# Reshaping a minibinder for a small heat shock protein domain

The target is a bacterial protein containing a small heat shock protein (SHSP) domain. Its site spans a short helix, neighbouring loops and several strands, with hydrophobic side chains set among charged ones.

Target sequence: MPVIDERLSSPAHTSEHDPSNIFPESQVYLCSQASRLRVNETVWHPPTDVYETSDCYFVKIELGGVVREEILVTYEDGILAFRGRRSNTCSVNKIRYRQAEIKYGLFEVCLRLPDDVDINGIRVSYSNGFLEAALPKQRDRLTQTTRVAIQIG

Starting binder, 69 residues: MKKYLKKIEESGYEIPAVAYNYILFMEFFPERKEYYKGYREEAEELIKNMPKEQQEFFNKLFKEIEEEQ

Backbone model:
Amino acid sequence: MPVIDERLSSPAHTSEHDPSNIFPESQVYLCSQASRLRVNETVWHPPTDVYETSDCYFVKIELGGVVREEILVTYEDGILAFRGRRSNTCSVNKIRYRQAEIKYGLFEVCLRLPDDVDINGIRVSYSNGFLEAALPKQRDRLTQTTRVAIQIG
Amino acid sequence: MKKYLKKIEESGYEIPAVAYNYILFMEFFPERKEYYKGYREEAEELIKNMPKEQQEFFNKLFKEIEEEQ
Repeated sequence: MPVIDERLSSPAHTSEHDPSNIFPESQVYLCSQASRLRVNETVWHPPTDVYETSDCYFVKIELGGVVREEILVTYEDGILAFRGRRSNTCSVNKIRYRQAEIKYGLFEVCLRLPDDVDINGIRVSYSNGFLEAALPKQRDRLTQTTRVAIQIG
Repeated sequence: MKKYLKKIEESGYEIPAVAYNYILFMEFFPERKEYYKGYREEAEELIKNMPKEQQEFFNKLFKEIEEEQ
């Protein structure tokens, strides 16, 4: 197997400048921009991949060290949002950092969803430090909700 | 529970992100409130540094949210 598996290559939909713009601006939808509220803290943005097959969109977020029950996944008005908090739990005192790159505190990922997602079919799981969502493409006759929280399996 | 976020919007006050997240968690999953203690405590610390009238607004709001549960 090659080091980079070509069978798992990114699809053409990863471009941030695609004129369709279905996903390119997902990282700019902060909670203040998505909710019209004025929010006075910065959040960090975990690394996130978005990809699709003929039947489904997928979101994969690298997010280790988080308590699953402290992660909130919501959908409202076309926006799927993943929110939570990563705490730095250190048991030793008087730390002197030689390198500090790991981000802690509040995190957020907001994605504008395409019109063809079956919102009621969205499934989310958290395991092995990855938060993963499957967003089935709508088949027919589904009533879209305007606001819902999604359980994490 | 969208009513609490609407009250904040109408006030014009900025909200700490941790308090906003706490409100959303309590709206959707109040039965998990033990997991949200860190959010609530951090929000309380930030609120203590606000002008008095804003402290009163947020403290009343949190009390209403918590008593409804």

Every structure and binding effect here is computed, not measured. Each round changes the baseline, meaning the best design so far.

## The strand face and its flanks

Do F25Q and Y39A together gain affinity? No, predicted affinity falls sharply. Binder F25 lies against target E70, I71 and L72, while binder Y39 hydrogen-bonds to the target backbone at E70 and R85. With both rings gone, no reliable pose emerges, perhaps because too little packing surface remains.

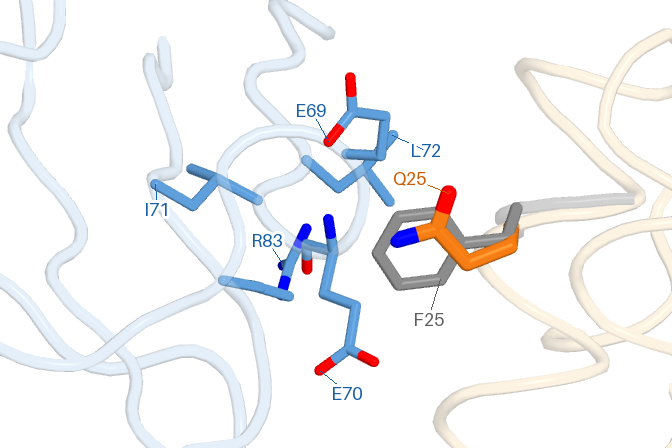
F25Q beside target E70, I71 and L72, with the old side chain gray, the new one orange and target residues blue, as in every close-up. Throughout, dashed lines are the polar contacts of just the one model drawn; the text goes by what most predictions agree on, which may be fewer bonds.

Is binding better after F28T and Y39Q? It is predicted to be worse. Binder F28 spans target T74 and R147 to A149, whereas the shorter threonine meets only L72. Glutamine at 39 touches target R85 but loses tyrosine's hydrogen bonds. Either loss could matter.

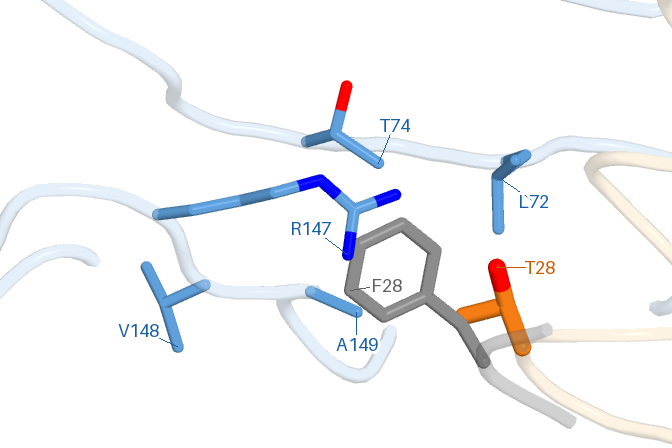
F28T with target L72, T74, R147 and A149.

Is there any benefit from L5I and R32E? None: the pair is a predicted liability. Binder L5 rests on target L37, and binder R32 touches target E69 and hydrogen-bonds to Q151. The variant cannot be placed confidently, though repulsion between the new glutamate and E69 is plausible.

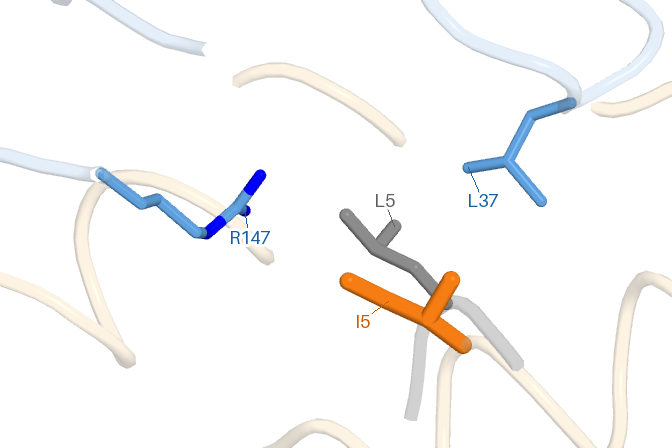
L5I near target L37 and R147.

What should we expect from I8A and N21W? Binding is likely comparable to the baseline. Alanine gives up the contact with target L37, while tryptophan packs against target R83, G84, L106 and E108, far more than asparagine does. Loss and gain may cancel.

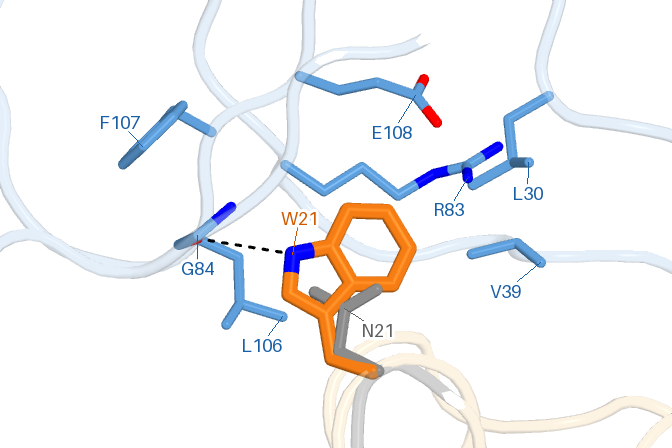
N21W among target R83, G84, L106 and E108.

Could I8V and R32K cost the binder some grip? No, the modelled grip stays about as before. Valine still reaches target L37. Lysine only grazes target Q151, suggesting that arginine's hydrogen bond there is dispensable.

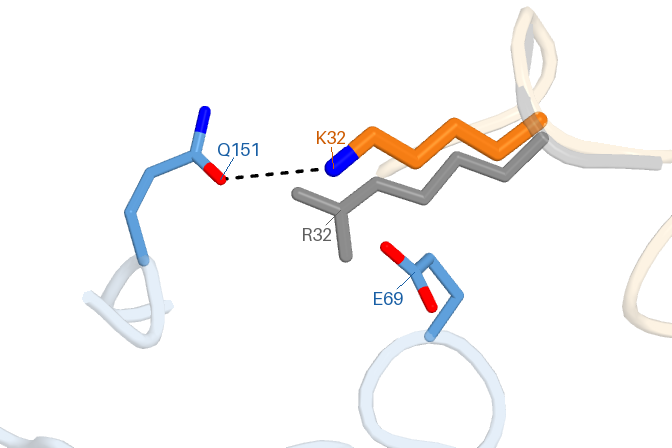
R32K near target E69 and Q151.

Would E9T with L46Y bind better or worse? Worse, by prediction. Binder position 9 goes from brushing target R36 and L37 to brushing only R36, and the tyrosine settles against target E41. Removing a negative charge near R36 may hurt, but these light contacts explain little.

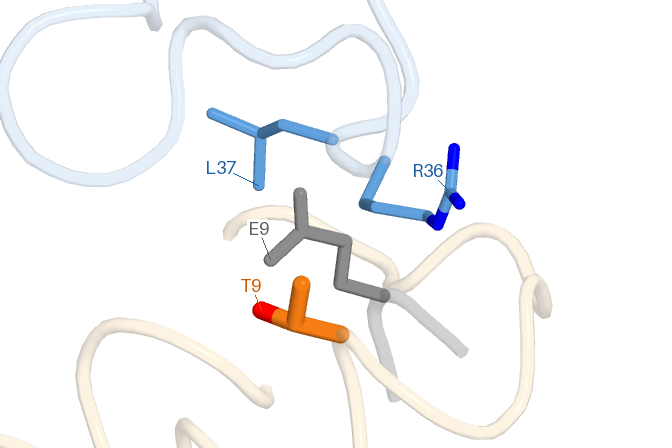
E9T beside target R36 and L37.

Do K2R, F29L and Y39W raise affinity? Yes, predicted affinity improves, and all three enter the baseline. Binder position 2 moves from target R147 toward Q33 and R36. Leucine keeps phenylalanine's contacts with target L72 and A149, while tryptophan retains E70 but loses tyrosine's hydrogen bonds. The contacts do not explain the gain, and no single change can claim it.

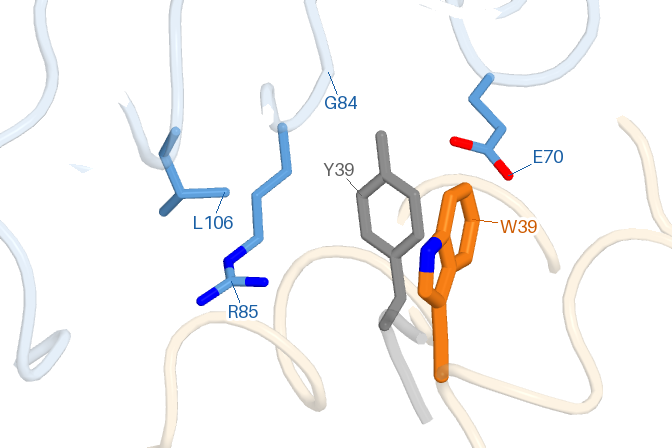
Y39W with target E70, R85 and L106.

## The paired loop and the second helix

Is binding better after I15Y, L24Y and F28R? No, it is predicted to be far worse. Binder I15 pairs its backbone with target R38 and N40 and packs against V39. Binder L24 and F28 both cover target L72. No dependable pose remains; the tyrosines may crowd these spots, and arginine brings charge to a hydrophobic patch.

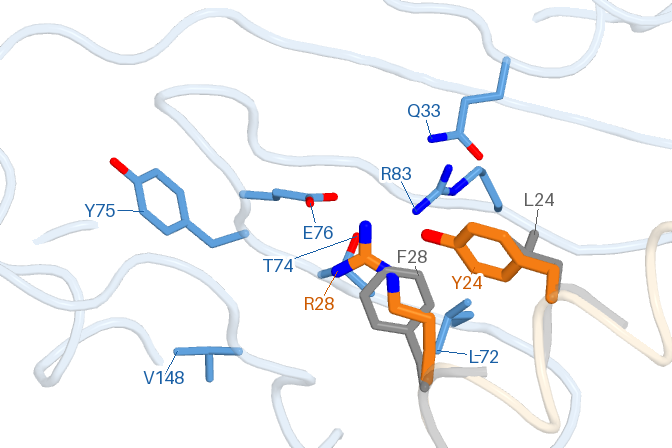
F28R and L24Y, laid onto the earlier design's pose, near target L72, T74 and R83.

Do I15Y and F25W offer any benefit? None, and the predicted harm is large. Both enlarge side chains already touching the target, at V39 and at E70 to L72 respectively. The pose becomes uncertain, possibly through crowding. I15Y recurs here, but is never tested alone.

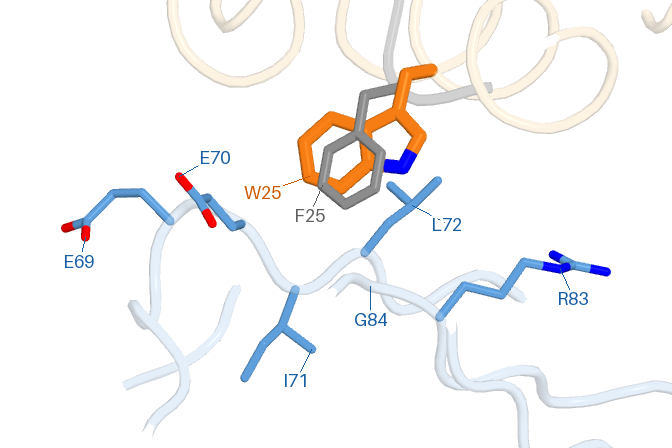
F25W with target E70, I71, L72 and G84.

How should F25E with F28L compare with the baseline? Binding is likely much impaired, with no trustworthy pose. Leucine shrinks the cover over target L72 and T74. Glutamate replaces a ring beside target E70 and L72, where charge repulsion and lost hydrophobic packing could both count.

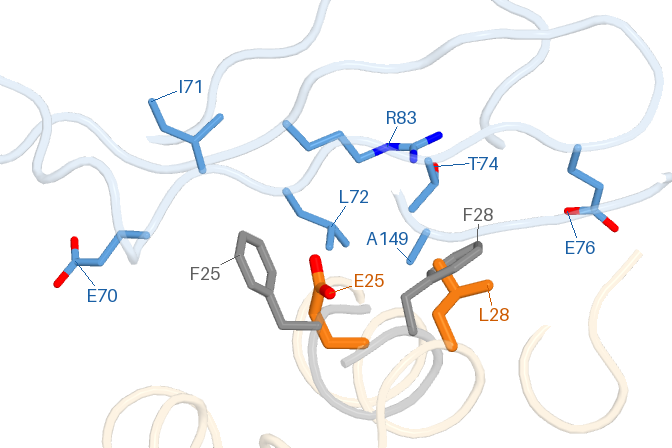
F25E and F28L near target E70, L72 and T74.

Could F28Y and E42V loosen the grip? Yes, the computed grip loosens. Tyrosine keeps target L72 and T74, adds R147 and A149, and hydrogen-bonds to E76. Valine loses glutamate's light touch on target R85, and binder E9 loses its salt bridge to target R36. Extra contacts at one position guarantee nothing overall.

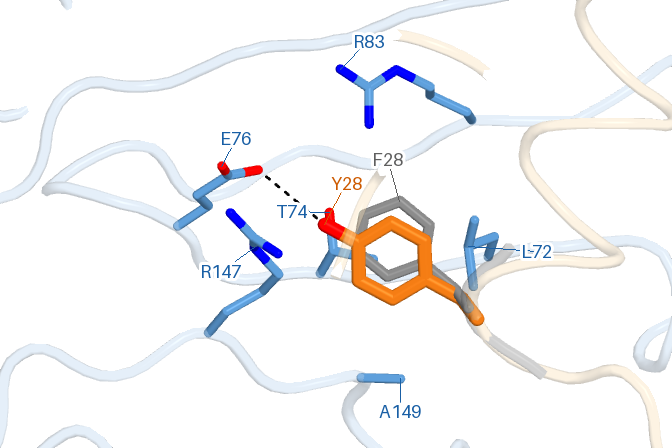
F28Y among target L72, T74, E76, R147 and A149.

## The rim and the central contacts

Would R32N with I65L bind better or worse? Better, in the prediction, so both are carried forward. Arginine only skims target R68, E69 and I71, and asparagine only E69. Binder position 65 has no lasting target contact either way, so the interface offers no clear explanation.

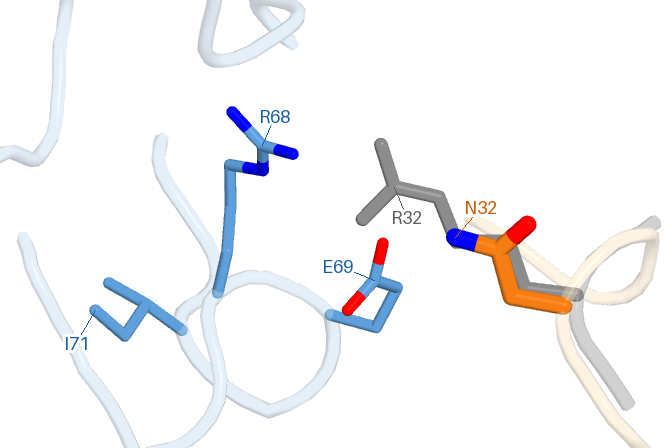
R32N near target R68, E69 and I71.

Are I8V and F28Q a gain for affinity? Yes, predicted affinity rises, and both join the baseline. Valine keeps target L37, glutamine keeps target L72 and T74, and binder E42 forms a salt bridge with target R85. I8V was earlier part of a neutral pair, which hints at glutamine without isolating it. Its amide may suit the polar surroundings of T74.

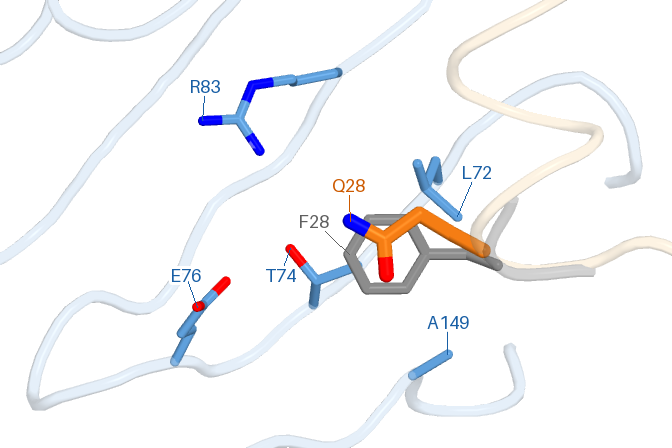
F28Q with target L72, T74 and E76.

Does binding improve after A17M and L24K? No, it is predicted to be far worse. Binder A17 sits against target E41 and L106, with a backbone hydrogen bond to N40, and methionine may not fit there. Lysine puts a positive charge where leucine meets target L72 and R83. No convincing pose survives.

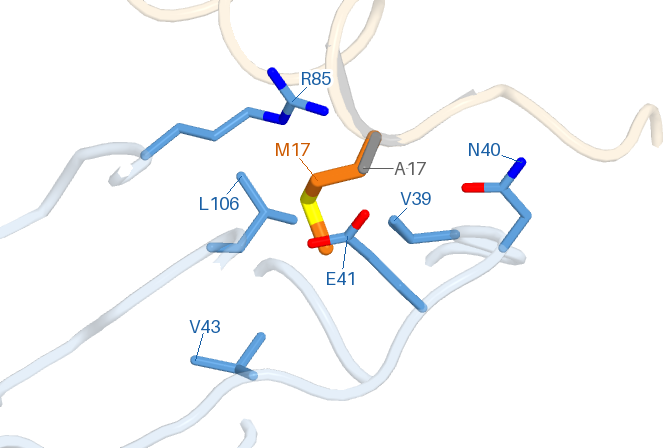
A17M, laid onto the earlier design's pose, near target N40, E41 and L106.

Is anything gained from E9D, I15M and V18I? No, they are a predicted liability. The shorter aspartate loses the salt bridge to target R36. Methionine preserves the backbone pairing but loses target V39, and position 18 shifts from target R85 to L106. Binder A17 also loses its bond to target N40, suggesting a less snug fit along this loop.

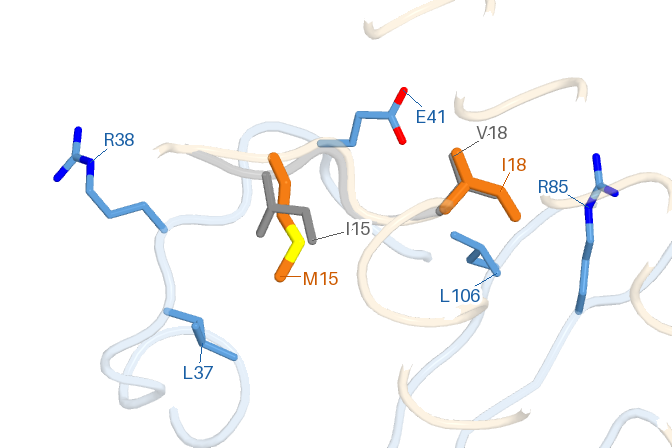
I15M and V18I, with the old binder laid onto the new pose, near target R38, R85 and L106.

What is the outlook for Y20W with Q28F? Binding is likely far weaker than the baseline's. Binder Y20 nestles among target A34, L37, V39 and L106; tryptophan loses A34 and reaches Q33 and R83. Restored phenylalanine adds target R147 and A149. Since earlier baselines carry that phenylalanine, suspicion leans toward the bulkier tryptophan.

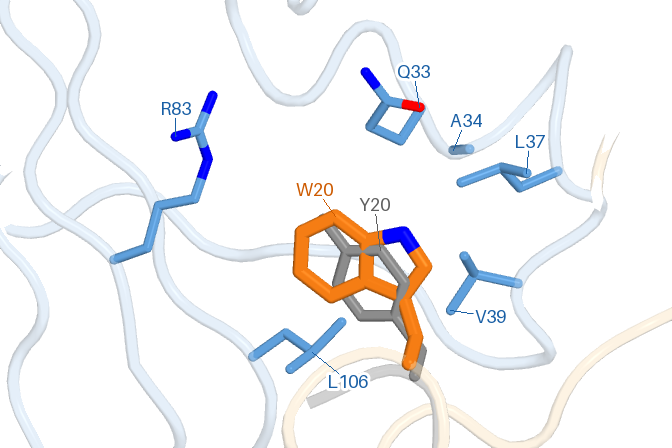
Y20W among target A34, L37, V39 and L106.

Could Y13R, V18E and Y20W cost some grip? Yes, the modelled grip loosens greatly. Position 13 barely reaches target R38 before or after. Glutamate forms a salt bridge with target R85, which valine only packs against, but lies near the like-charged target E41. Tryptophan again loses target A34, adding to the suspicion without settling it.

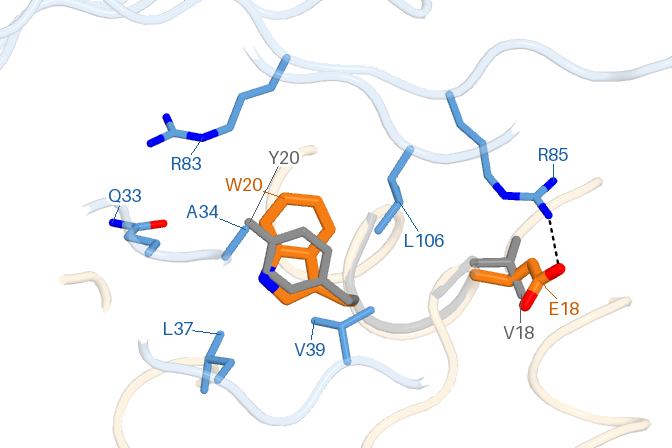
Y20W and V18E with target A34, V39, R85 and L106.

## The whole interface

The best design is the baseline reached with I8V and F28Q, also carrying K2R, F29L, R32N, Y39W and I65L. It has a confidently modelled interface and is predicted to bind far better than the start.

Final binder: MRKYLKKVEESGYEIPAVAYNYILFMEQLPENKEYYKGWREEAEELIKNMPKEQQEFFNKLFKELEEEQ

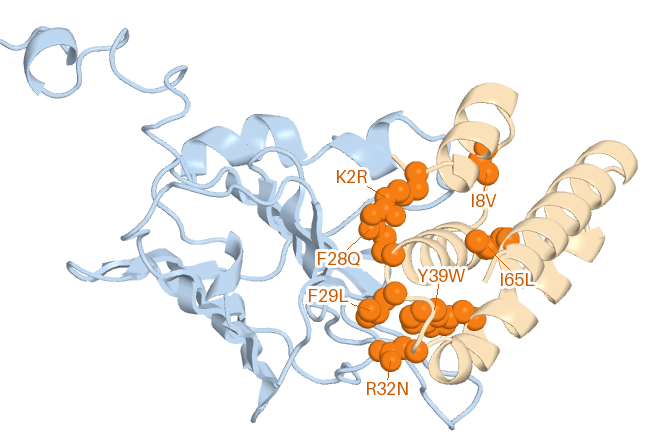
The final complex, with the target pale blue, the binder pale orange and side chains that differ from the start as orange spheres.

What does this target want? Although the changes always come in groups, the predictions favor hydrophobic side chains of closely matched size. Binder I15 pairs with the backbone of target R38 and N40, a small A17 sits beside it, and Y20 covers target A34, L37, V39 and L106. Binder L24 and F25 cover target L72, with glutamine suiting position 28, an aromatic at 39 against target E70, and valine sufficing at 8.

At the edges, the predictions favor glutamates at binder 9 and 42, facing target R36 and R85. They disfavor combinations that add bulk at binder 15, 17, 20, 24 or 25, place charge at 18, 24, 25 or 28, or remove the ring at 25 or 39.